Client: A tyrosine on one helix stands out in the site where this nanobody is modelled. The target is LolA, the outer membrane lipoprotein carrier protein of Brevibacillus invocatus, possibly just one domain of it.

Target: MAASATQNQNQNQNQTQTARLIEEILAKKRVPVYAECTSTVYQFNFNRYDITKLIYWDNTANGLYRDEASTMSDGPVHQVVSKDGKTTIYKVGDPRAIVYPAPTTFAASIDPVYNLNKLKATTDITLAGEEQISNRPTYHFVGKGKAVPIPPNMPVLEASKNRKYPDLELWIDKETGIVMKSKGDHFETLVTKLDVAPPFAPDTFTLTLPQGVKTVTQEDLMKEEQAKQTP

Starting nanobody: QVQLQESGGGLVQAGGSLRLSCAASGSDISNHVAGWYRQAPGKQRELLASIKDIFRTRYADSVKDRFTISRDNAKNTVYLQINSLKPEDTAVYYCNSARVDNGYVLFEYWGQGTQVTVSS

How do the two meet?

Consultant: That tyrosine, Tyr114, lies against the binder's CDR3. CDR2 rests on target strands around Ile89, and the framework reaches the Phe44 loop and the Gln218 helix. Numbering is sequential along each chain, with no antibody scheme. All structures and effects on binding here are computed, not measured. Each round alters the template, the best design so far.

Client: What does S50Y/N96Q/D101I do?

Consultant: It ranks far worse, with no reliable pose. In the binder, Ser50 and Asn96 have no lasting target contact, while CDR3's Asp101 lies against target Ala108. The loss cannot be assigned to any one change.

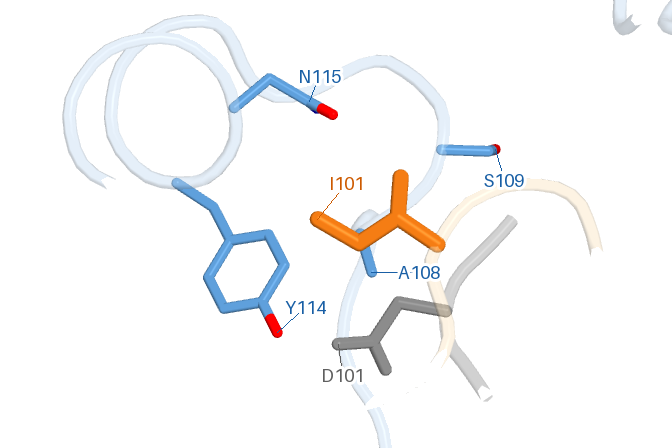
D101I near target Ala108 and Tyr114, with the old side chain gray, the new one orange and target residues blue. Each close-up shows one of several predicted models, with close polar atoms joined by dashes; the text follows the consensus of the predictions, so the two can differ.

Client: And H32F/R99D?

Consultant: The calculation favors it, and it becomes the template. In CDR3, Arg99 only grazes target Phe106, whereas Asp99 hydrogen-bonds to Tyr114, plausibly because a carboxylate suits the tyrosine's hydroxyl. CDR1's position 32 has no stable contact either way. The pose shifts, bringing framework Arg19 and Gln81 to target Gln229 and drawing CDR2 off Ile98. The two changes share the credit.

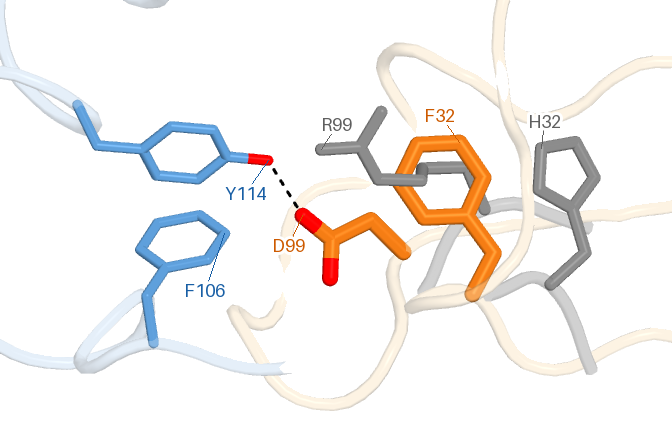
R99D and H32F with target Phe106 and Tyr114.

Client: How about F55W/G103M?

Consultant: It is heavily disfavored and yields no dependable pose. CDR2's Phe55 nestles among target Val77, Ile89, Tyr90, Lys91 and Asp94, where tryptophan may be too large. But methionine also adds bulk at CDR3's Gly103, which only brushes target Phe187, so either could be responsible.

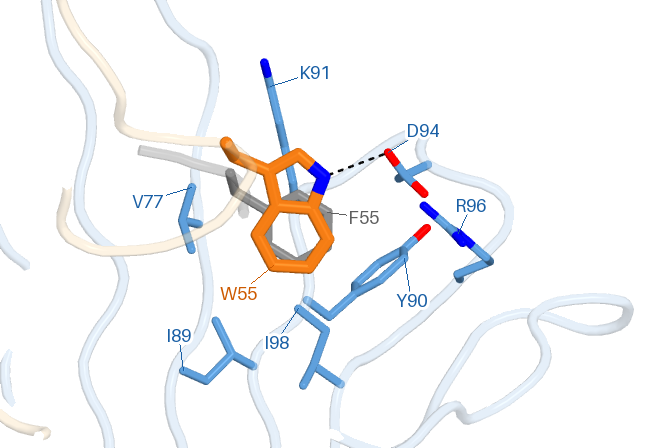
F55W among target Val77, Ile89, Tyr90, Lys91 and Asp94.

Client: What happens with S50D/L106I?

Consultant: The modelled interaction gets weaker, and the pose is uncertain. The binder's Ser50 skims target Gln43 and Phe46, and its Leu106 rests on Thr122. A charge beside an aromatic ring, or altered branching in CDR3, might fit poorly.

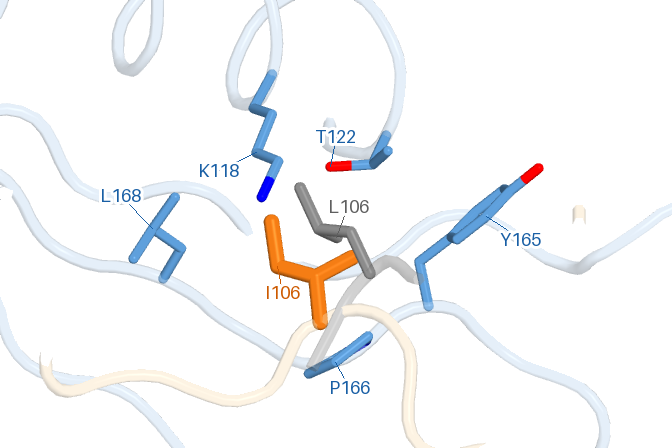
L106I near target Lys118, Thr122 and Leu168.

Client: And D101S/V105M/L106W?

Consultant: It ranks about level, so the template stays. In a shifted pose, Ser101 packs against and hydrogen-bonds to target Tyr114, where Asp101 had only faint contacts elsewhere. Position 105 moves from target His186 to Phe187, and 106 from Thr122 to Lys118 and Leu168. Losses may offset this, including the binder's Arg19 bond to Gln229 and its Phe55 contact with Val77.

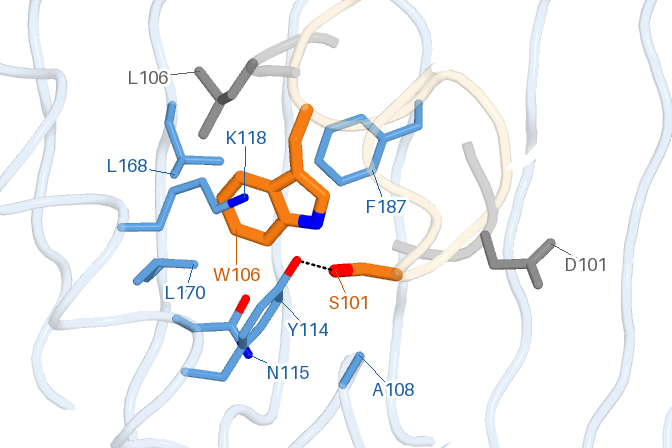
L106W and D101S near target Tyr114, Lys118 and Leu168, with the old binder laid onto the new pose.

Client: What about I54L/F55Y/F107L?

Consultant: That ranks much worse, without a trustworthy pose. CDR2's Ile54 leans on target Leu221, and tyrosine adds a hydroxyl where Phe55 fills its partly nonpolar patch. CDR3's Phe107 has no regular target contact but could support the loop. Disturbed CDR2 packing is one possible cause.

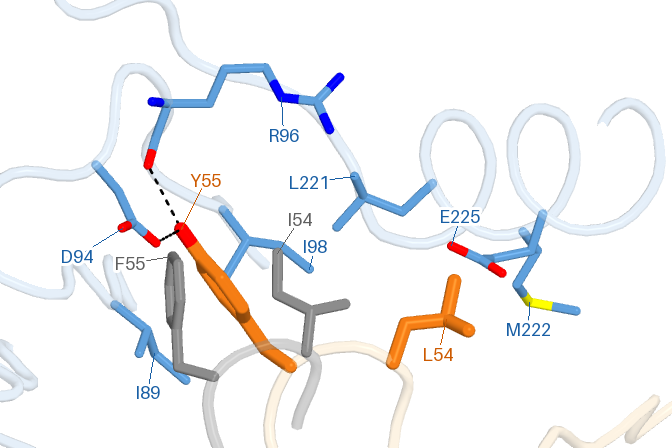
F55Y and I54L near target Ile89, Asp94, Ile98 and Leu221.

Client: How does R58Y/D101A/N102K fare?

Consultant: The modelled interaction gets much weaker, and no clear pose emerges. The template's Arg58, in CDR2, lies against target Phe46 and Tyr49, its Asn102 hydrogen-bonds to Asn115, and its Asp101 makes only glancing contacts. Losing either of the first two could matter.

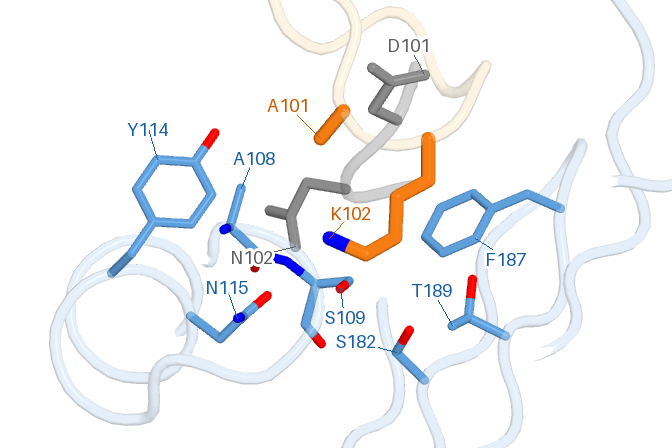
N102K and D101A near target Ser109, Tyr114 and Asn115.

Client: And R58D alone?

Consultant: The calculation disfavors it. Aspartate hydrogen-bonds to target Tyr49 but gives up arginine's packing against that ring and Phe46, and the binder's Arg19 loses its bond to Gln229. A long, positive side chain probably suits these aromatic faces better than a short acid.

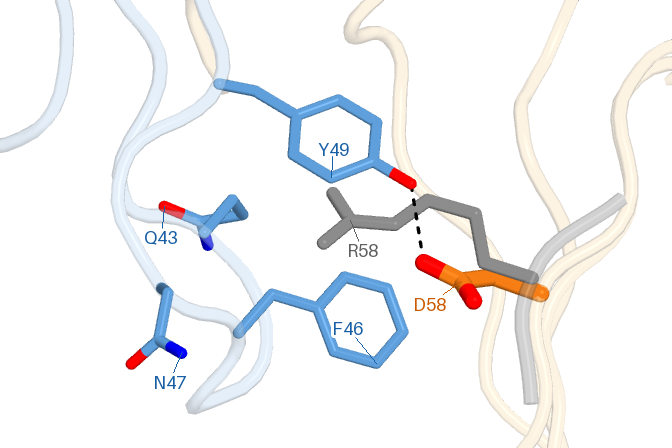
R58D with target Phe46, Asn47 and Tyr49.

Client: What does R56T do?

Consultant: It ranks far worse, and the pose is no longer reliable. CDR2's Arg56 lies along target Val77 and hydrogen-bonds to Gln79. Threonine is presumably too short to do both, and as the only change it shows how much the prediction depends on this arginine.

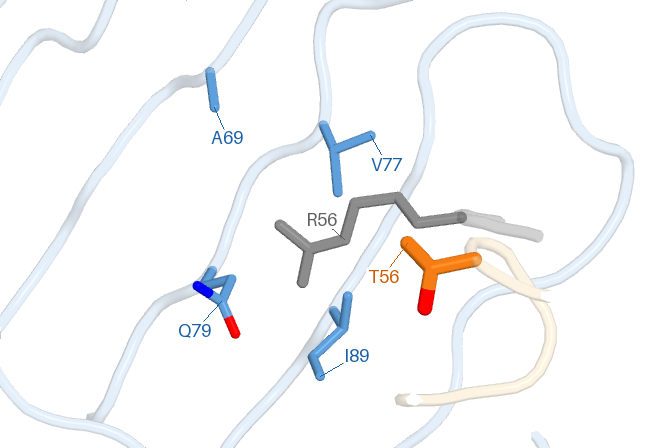
R56T with target Val77, Gln79 and Ile89.

Client: And D53S/Y104F/V105I?

Consultant: It is strongly disfavored, with no convincing pose. In the template, CDR2's Asp53 just reaches target Ile89 and Tyr100, while CDR3's Tyr104 sits against Lys118 and Leu168, and Val105 against His186. The changes look mild, and these contacts don't explain so large a drop.

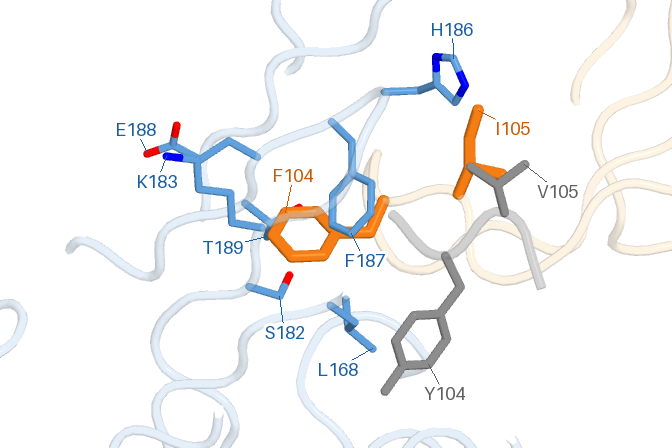
Y104F and V105I near target Leu168, His186 and Phe187, with the variant laid onto the earlier pose.

Client: What about V105A?

Consultant: The modelled interaction gets stronger, so Ala105 enters the template. Valine's contact with target His186 disappears, and alanine finds no steady partner. The pose shifts, and the binder's Gln81, Asn102 and Tyr104 lose contacts with Gln229, Asn115 and Leu168, respectively. These losses don't explain the gain, though CDR3 may be settling differently.

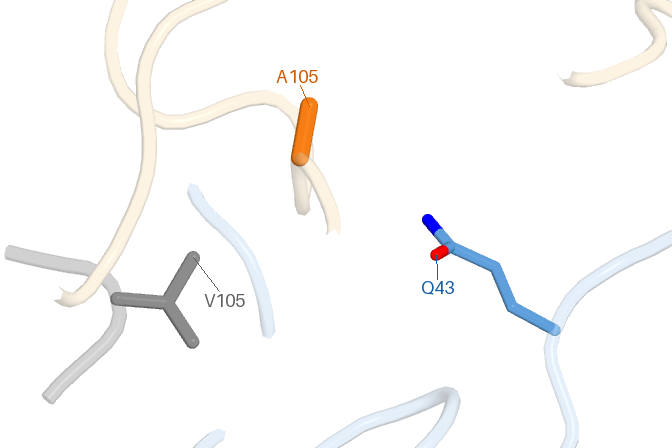
V105A with target Gln43, the old binder laid onto the new pose.

Client: How does R58Y/D99Q come out?

Consultant: It ranks far worse. Tyr58 hydrogen-bonds to target Asn47 in place of arginine's packing on Phe46 and Tyr49. In this template Asp99 forms a salt bridge with target Lys118, which neutral Gln99 trades for a hydrogen bond to Tyr114 as the pose moves. Both exchanges could be costly.

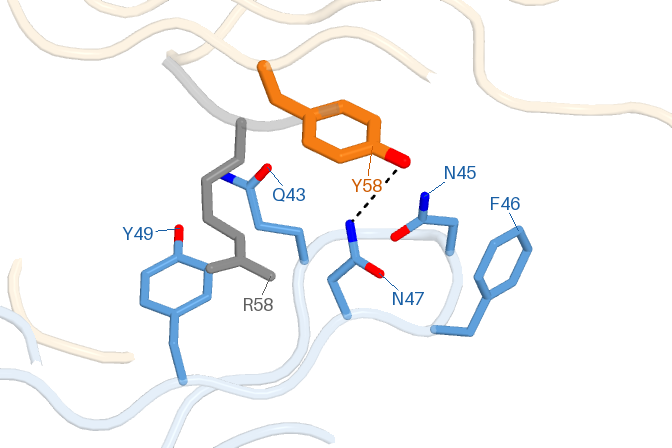
R58Y with target Phe46, Asn47 and Tyr49.

Client: And D101G?

Consultant: It is disfavored by the calculation. Asp101 now has a salt bridge with target Lys53, and glycine offers a backbone hydrogen bond to Tyr114 instead. The binder's Tyr104 also picks up Phe187, apparently too little compensation. The charge pair seems valuable in this pose, although serine was tolerated alongside other changes before it formed.

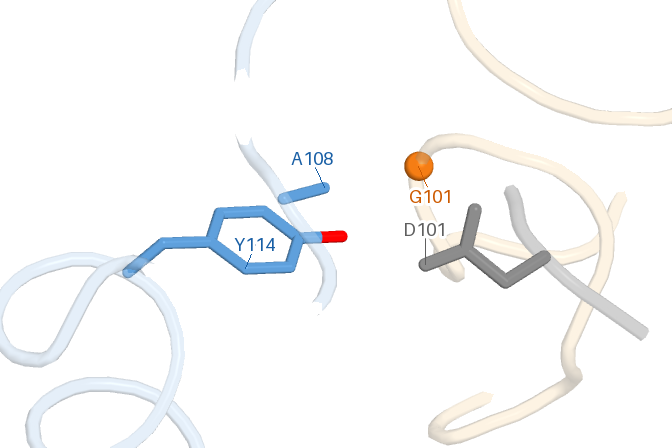
D101G near target Ala108 and Tyr114, with the old binder laid onto the new pose.

Client: What does N31G/Y104I/Y109T do?

Consultant: It ranks better and becomes the template. CDR1's Asn31 contacts target Thr104 and Phe106 and hydrogen-bonds to the Thr105 backbone, while glycine only grazes Thr104. In CDR3, position 104 swaps a faint contact with Gln43 for faint ones with Tyr114 and Phe187, and Thr109 meets Val148 where tyrosine had no lasting partner. Framework Leu47 and Asp72 gain packing against target Gln43 and Gln218. Smaller side chains may let the binder seat better, but no single change is isolated.

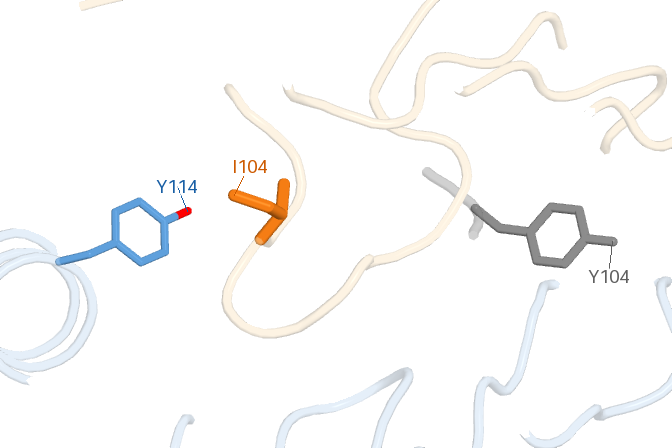
Y104I with target Tyr114, the old binder laid onto the new pose.

Client: Which design is best overall?

Consultant: This one, carrying N31G/H32F/R99D/Y104I/V105A/Y109T. It ranks far better than the start, with moderate confidence in its predicted interface.

Final nanobody: QVQLQESGGGLVQAGGSLRLSCAASGSDISGFVAGWYRQAPGKQRELLASIKDIFRTRYADSVKDRFTISRDNAKNTVYLQINSLKPEDTAVYYCNSADVDNGIALFETWGQGTQVTVSS

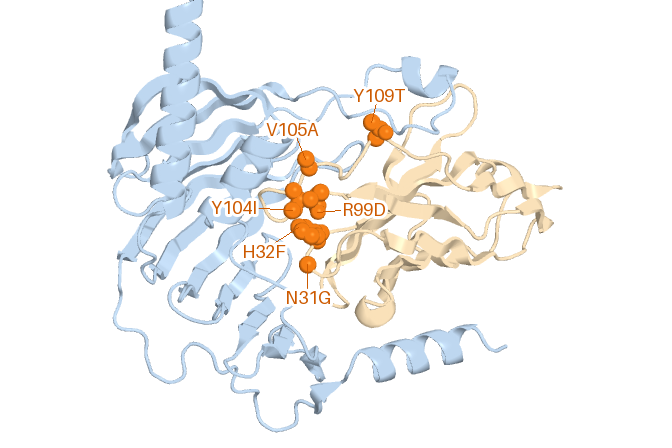
The whole final complex, target pale blue and binder pale orange, with side chains that differ from the start as orange spheres.

Client: So what does this target want from a binder?

Consultant: The predictions favor keeping CDR2's anchors: long, basic Arg56 at target Val77 and Gln79, and Arg58 against Phe46 and Tyr49. They also favor nonpolar Ile54 at Ile98 and Leu221, and Phe55 in the Ile89 patch, though those were only varied alongside other changes.

In CDR3 they favor an acid at 101 facing target Lys53, alanine at 105, and probably an acid at 99, although its salt bridge is not seen in the final model. There, the binder's Phe32 covers Tyr114 and Thr109 meets Val148. The framework contributes too, with Tyr37 and Trp110 on target Phe44, Leu47 on Phe46, and Arg19 paired with Glu225.

The predictions argue against shortening either CDR2 arginine or removing the side chain at 101 and, less firmly, against enlarging Phe55. Avoid trading packing or a salt bridge for a lone hydrogen bond, which repeatedly accompanies a weaker modelled interaction.